The target is a bacterial class II ribonucleotide reductase.

Target sequence: MQVLVLYSRQGCCLCEGLEQRLIALNLAGLGITLQVIDIDGQDVSPELKARYDLEVPVLVAQGRELPRVSPRLSSEGLFNWLHKVLVDSGLM

Starting antibody Fv, numbered sequentially along each chain: VH: QVQLVQSGAEVKKPGASVKVSCKASGYTFTVYAINWVRQAPRQGLEWMGMILFNSGSTRYAQKFKDRVTMTRDTSTSTVYMELSSLRSEDTAVYYCARLPGYEYDDDDFPYWGQGTLVTVSS VL: DIVMTQTPLSLSVTPGQPASISCRSSESLDQPGYPPGLYWYLHKPGQPPQLLIYLVSNRASGVPDRFSGSGSGTDFTLKISRVEAEDVGVYYCMQMLFAPYTFGGGTKVEIK

Modelled complex:
């Protein structure tokens, strides 16, 4: 199972919306599991926080930042987008 | 279609608690945050907090955080807002709502409950 | 918390004349790659708030084109090109960039 990382911040509307939509997907059907990282958390380096401080939400797979996802996609659209992005990036 | 149906009006004495329910129809309810907004007489709209339905995580406005509890029951697609230690200034209409975030489009407009009047009087 | 400040507090408008409402946030509402998380509502007694404008400038379904929104950063404006009797009520801006979400104090619009 490949890990999809969501860099997020508590209270960020766009971040929390994306997290909820990803949780509702069949990610196991894509061979992935979701990990959410709060960039304000204790285990986050100052460099990582500075990188994403104004950029969250950011999706990362195998150390590669994915393109920004449209918040207007349907659930089916989001699933298909994620599949296509992982394939196009050579991660599937 | 998604509908939000709230429980009926309540009359409470100071110091009591009130628990307002908000029941959704529709399968997409589980992917949304449900917000609570109130308006007291002659006052503006006031956001009280929200609950992320999938996780049950909550965010509360500072004004209410010591007196409000929001919960959900995933099996009945229902959220609850409980406000304790009621005072006369808590007399208001309380709304639950799915508010538009960044995922809003013309076909997925916001959904508001009908409102629940809570009256706090001696 | 992000404080939202509306001006004016009230407007008396002759029917058919324009109206303009200002909303200022205590912090920038800009979000990289997306419109600012700024919304406009009309609230009439006995009804839930009605969404007018989402994400600064997009009219909600069924909202007449006499309503328009603009702005960025900390400064936002709602304009009504020709005020009609049905437009009477209290207008609120709201930010949904970051919880706790916050409303402006409201602008009461009435016909003179």

All structures and binding outcomes here are computed predictions, and none has been measured.

With heavy Y102S, the binder is predicted to bind the target far less tightly. In the starting design, this CDR-H3 tyrosine rests against target C13, L14 and P71. The variant yields no reliable model of the complex, possibly because serine is too small to cover that nonpolar patch. The starting sequence remains the working design.

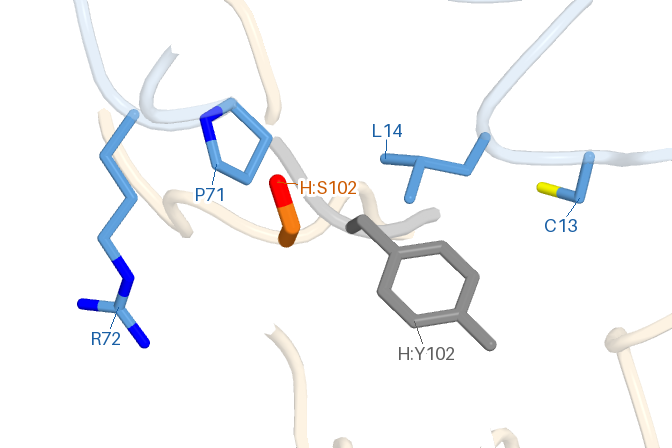
Heavy Y102S is laid onto the earlier pose near target C13, L14, P71 and R72, with the old side chain gray, the new one orange and target residues blue. The close-ups each come from a single predicted structure, whose polar contacts are dashed; the text counts only contacts that most of the models share.

Should heavy N54S be adopted, the target is expected to be held about equally tightly. The CDR-H2 asparagine only grazes target Q20, I23 and A24, whereas serine forms a hydrogen bond to Q20. That bond may do little more than replace one with water. The mutation is not kept.

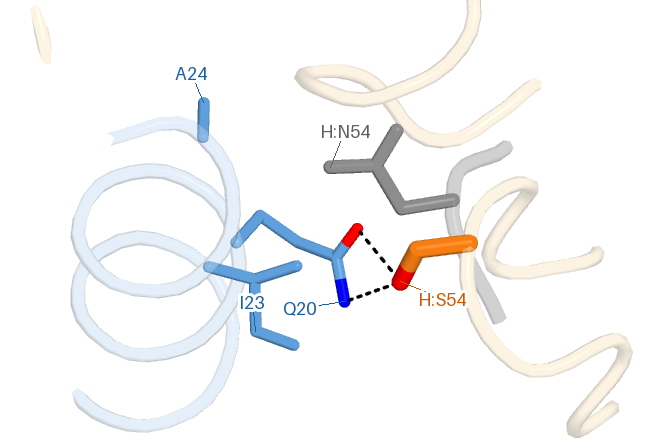
Heavy N54S is shown beside target Q20, I23 and A24.

Benchmarked against the working design, the light L97W variant ranks higher for predicted binding. This CDR-L3 position makes a backbone-to-backbone hydrogen bond with target C13 before and after, while neighboring light M96 loses its contact with C13. These contacts do not explain the gain. L97W is carried forward.

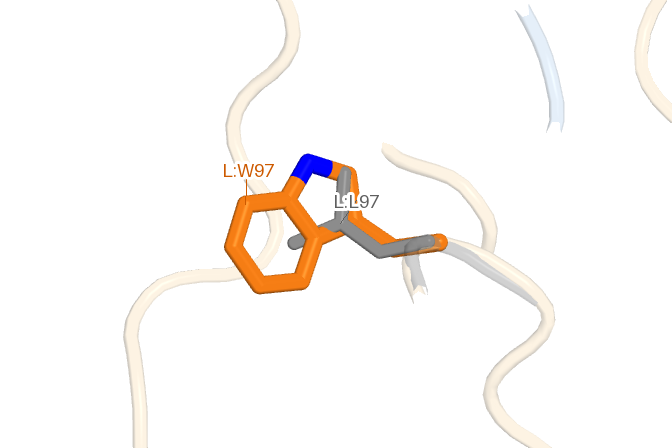
Light L97W is shown with no target residue close enough to draw.

Carrying heavy M50K, the binder is expected to attach much less firmly. The CDR-H2 methionine only brushes target E16. Although lysine could in principle pair with that glutamate, no dependable binding arrangement emerges. A charge may be poorly tolerated at the base of this loop, and methionine stays.

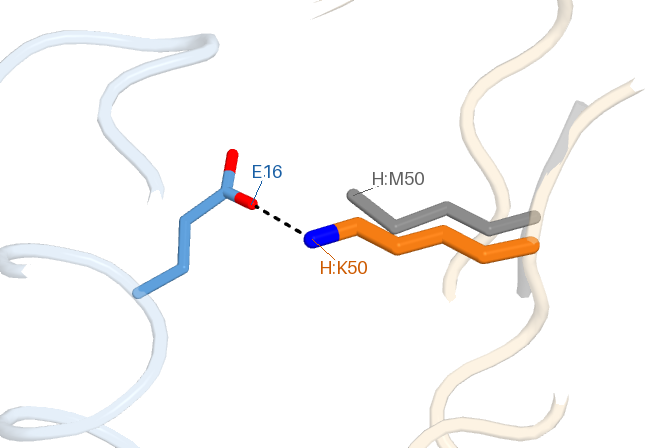
Heavy M50K is shown beside target E16.

With heavy E103F on the binder, predicted affinity increases relative to the working design. The CDR-H3 glutamate makes only glancing contact with target G17 and P71, but phenylalanine settles against L14, G17, L18, R21 and P71. An aromatic ring probably suits this largely nonpolar surface better than a carboxylate does. Light M96 also regains target C13, while heavy Y102 loses target P71. E103F joins the working design.

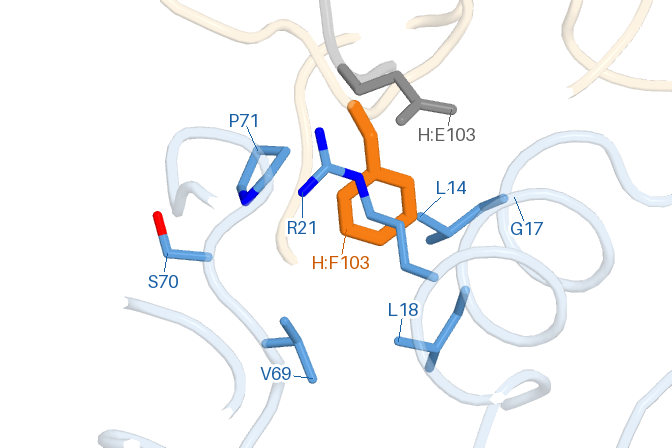
Heavy E103F is shown with target L14, G17, L18, R21 and P71.

Light Q31K/G33Q greatly weakens modelled binding. In CDR-L1, lysine preserves the hydrogen bond from position 31 to the backbone of target V56 but gives up the contact with target L14. The new glutamine lies more closely against target R68 than glycine does. Elsewhere, light M96 and A99 lose their packing with target C13 and G11, respectively. The losses seem to outweigh the gain, and the pair is dropped.

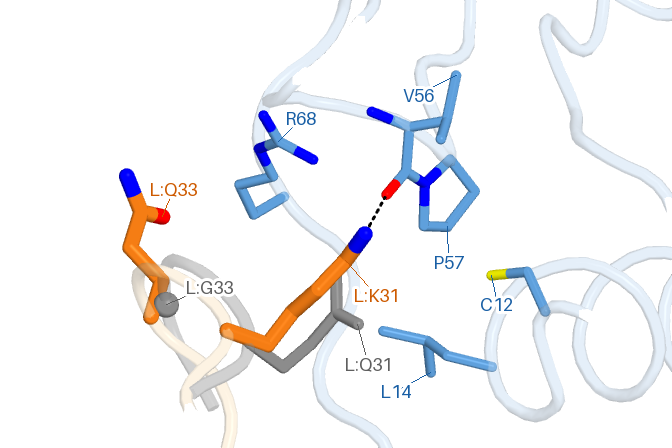
Light Q31K/G33Q is shown with target C12, L14, V56, P57 and R68.

With heavy F103L/light A99L, the binder is predicted to bind far less tightly. In the working design, heavy F103 covers the patch around target L18, and light A99 fits against target G11 with a hydrogen bond between their backbones. The variant cannot be placed reliably. Leucine may be too small at the first site or too bulky at the second, and neither mutation is kept.

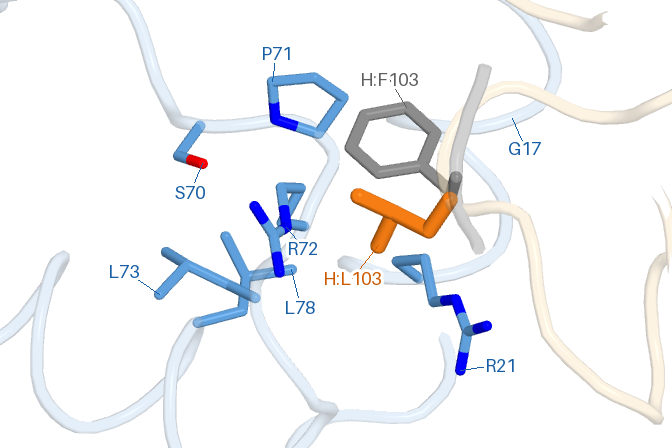
Heavy F103L is shown near target G17, R21, P71 and L73.

Should light P32L/F98W be adopted, the target is expected to be held much more weakly. Light P32 only skims target L54 and R68, while light F98 lies along target R9, G11 and C12. No trustworthy complex is obtained for the variant. Losing proline could loosen CDR-L1, or tryptophan could crowd the target loop. The working design is unchanged.

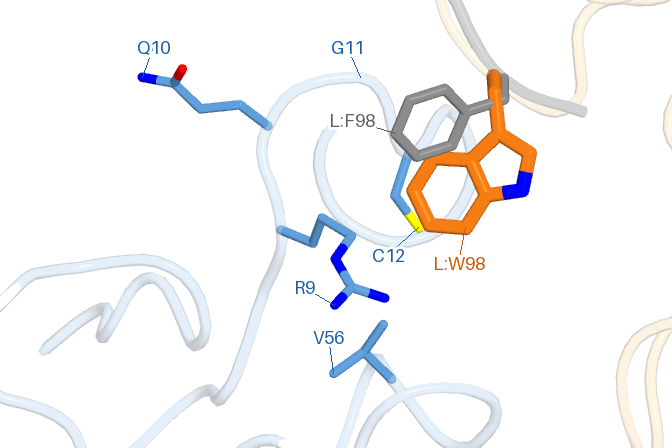
Light F98W is shown with target R9, Q10, G11, C12 and V56.

Compared with the working design, the heavy F53P/light W97Y variant ranks higher for predicted binding. Heavy position 53, in CDR-H2, has no persistent target contact with either side chain, and light position 97 keeps its backbone hydrogen bond to target C13. The contacts leave the gain unexplained, and neither mutation can be credited alone. Both are carried forward.

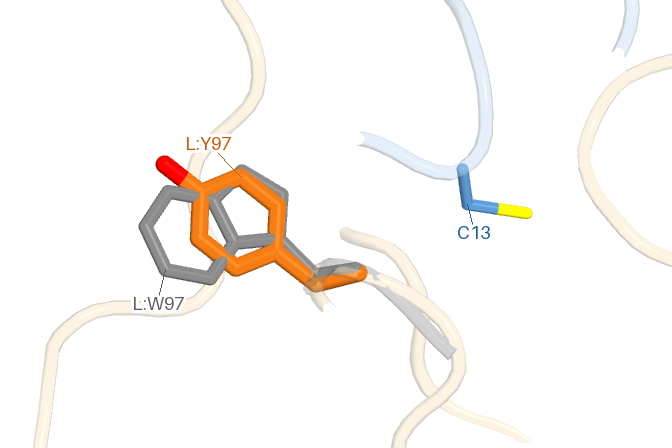
Light W97Y is shown beside target C13.

Carrying heavy Y102P/light G37V, the binder is expected to attach far less firmly. Proline still meets target C13 and L14, and the CDR-L1 valine adds a faint contact with C13. However, light Q31 loses its hydrogen bond to the backbone of target V56. Both mutations restrict the backbone, so either might distort the binding loops. The pair is set aside.

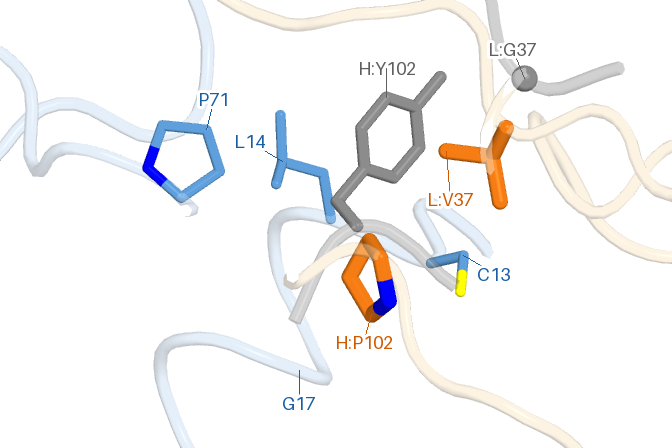
Heavy Y102P/light G37V is shown with target C13, L14, G17 and P71.

With heavy V31D/F103H, computed affinity decreases relative to the working design. In CDR-H1, aspartate only grazes target A24, where valine sits snugly. Histidine keeps target R21 and hydrogen-bonds to the backbone of L73, but gives up phenylalanine's contacts with L14, L18 and P71. The salt bridge from heavy D105 to target R21 also disappears. The new bond apparently cannot repay these losses, and neither mutation is retained.

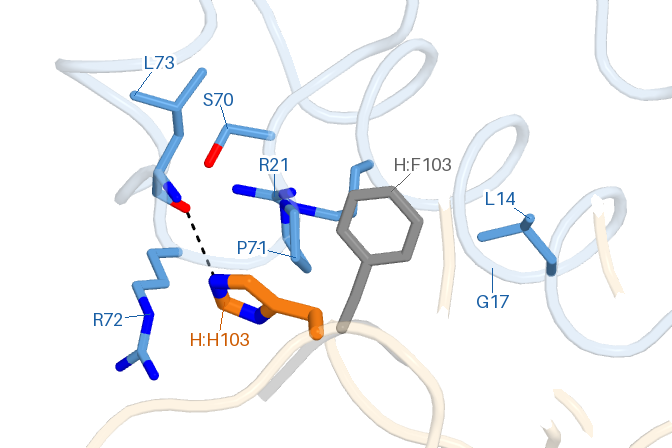
Heavy F103H is shown near target L14, R21, P71 and L73.

Light Y34I sharply weakens predicted binding. This CDR-L1 tyrosine lies against target L14, R68 and P71 and hydrogen-bonds to the backbone of V69. Isoleucine, shorter and without a hydroxyl, retains only L14 and P71. Heavy Y104 also loses target R72, and light Q31 its bond to target V56, suggesting that the tyrosine steadies the wider interface. Tyrosine stays.

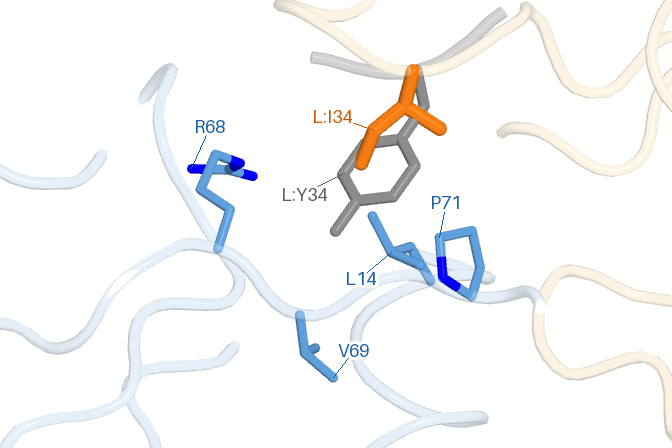
Light Y34I is shown with target L14, R68, V69 and P71.

With heavy N54K/light F98K, the binder is predicted to bind much less tightly. The heavy-chain lysine makes fuller contact with target I23 than asparagine does. The light-chain lysine, however, scarcely reaches target G11, whereas phenylalanine spans R9 through C12. Losing that ring is a plausible cause, though the pairing does not isolate it. Both mutations are discarded.

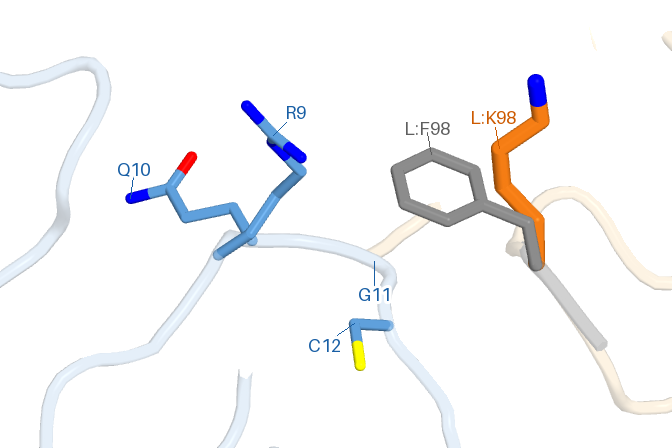
Light F98K is shown with target R9, Q10, G11 and C12.

Should light Y34R be adopted, the target is expected to be held far more weakly. The mutation removes the ring that meets target L14, R68 and P71, and no reliable complex results. A flexible, positive side chain is probably a poor match for a nonpolar patch bordered by target R68. The working design keeps tyrosine.

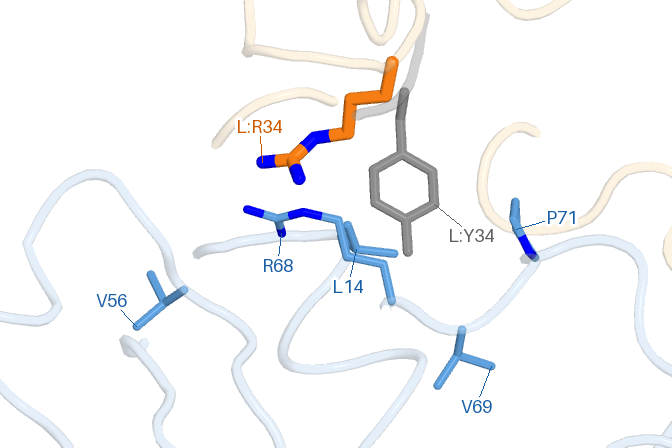
Light Y34R is laid onto the earlier pose near target L14, V56, R68, V69 and P71.

Against the working design, the heavy Y104D/light Y34N variant ranks far lower for predicted binding. In CDR-H3, aspartate forfeits tyrosine's contact with target R72. Asparagine keeps target L14 and P71 but loses R68 and the hydrogen bond to V69. Heavy F103 gains contact with target V69 and a backbone hydrogen bond to target R21, which seem insufficient to offset the missing rings. The pair is not kept.

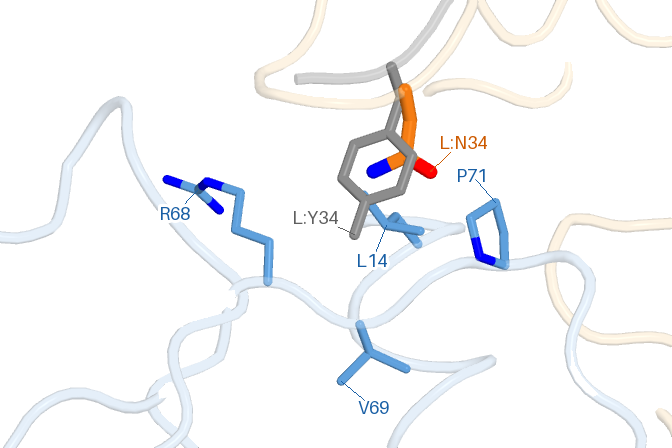
Light Y34N is shown with target L14, R68, V69 and P71.

Carrying light P32N/F98Y, the binder is expected to attach much less firmly. The asparagine's backbone hydrogen-bonds to target R68, which proline only brushes. Tyrosine retains target R9, G11 and C12 and trades packing against Q10 for a hydrogen bond to its backbone. Heavy Y104 loses target R72, but these changes do not readily explain so large a drop. Neither mutation is adopted.

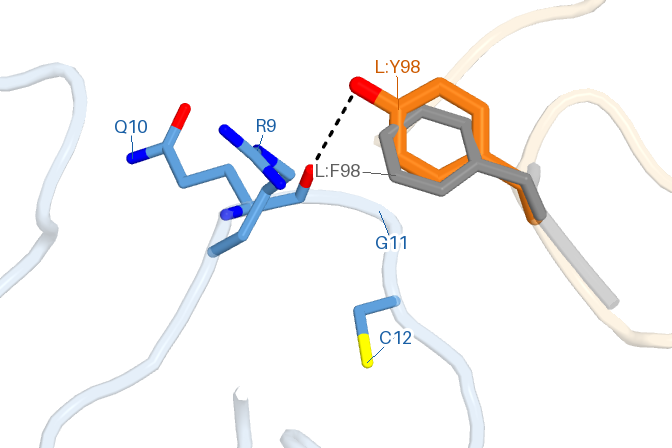
Light F98Y is shown with target R9, Q10, G11 and C12.

The best design overall differs from the start by heavy F53P/E103F and light L97Y. Its predicted binding is far better than that of the starting Fv, and its interface is modelled with confidence.

Final sequence: VH: QVQLVQSGAEVKKPGASVKVSCKASGYTFTVYAINWVRQAPRQGLEWMGMILPNSGSTRYAQKFKDRVTMTRDTSTSTVYMELSSLRSEDTAVYYCARLPGYFYDDDDFPYWGQGTLVTVSS VL: DIVMTQTPLSLSVTPGQPASISCRSSESLDQPGYPPGLYWYLHKPGQPPQLLIYLVSNRASGVPDRFSGSGSGTDFTLKISRVEAEDVGVYYCMQMYFAPYTFGGGTKVEIK

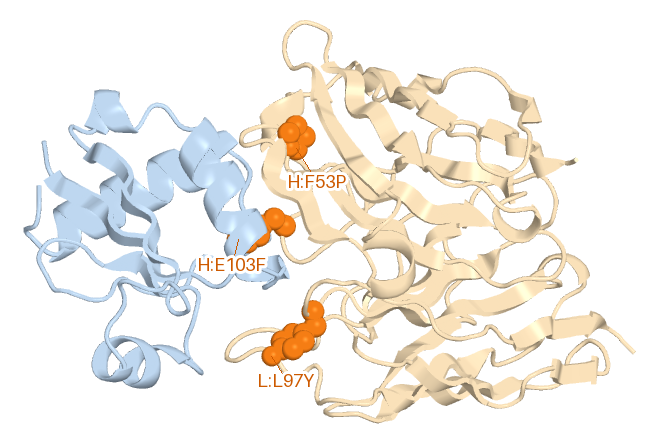
The whole final complex is shown with the target pale blue, the binder pale orange and the side chains that differ from the start as orange spheres.

For this target, the predictions favor aromatic side chains over the surface around target C13, L14 and P71. Heavy 102 suits tyrosine, and heavy 103 suits phenylalanine, which reaches target L18 and R21. Light 34 suits tyrosine, which combines packing with a hydrogen bond to target V69. Along the target loop from R9 to C12, the favored design keeps light F98 and the small light A99, although both were varied only alongside other mutations.

Polar contacts complete the modelled interface. Light Q31, Y97 and A99 bond to the target backbone at V56, C13 and G11, respectively, while heavy R59 and D105 form salt bridges with target E16 and R21. Heavy P53 and light Y97 are favored as a pair, for reasons the contacts do not reveal.

The predictions argue against replacing the central rings with smaller or charged side chains, and against lysine at heavy 50. They also caution against trading nonpolar contact for a new hydrogen bond, since no variant that adds such a bond improves computed binding.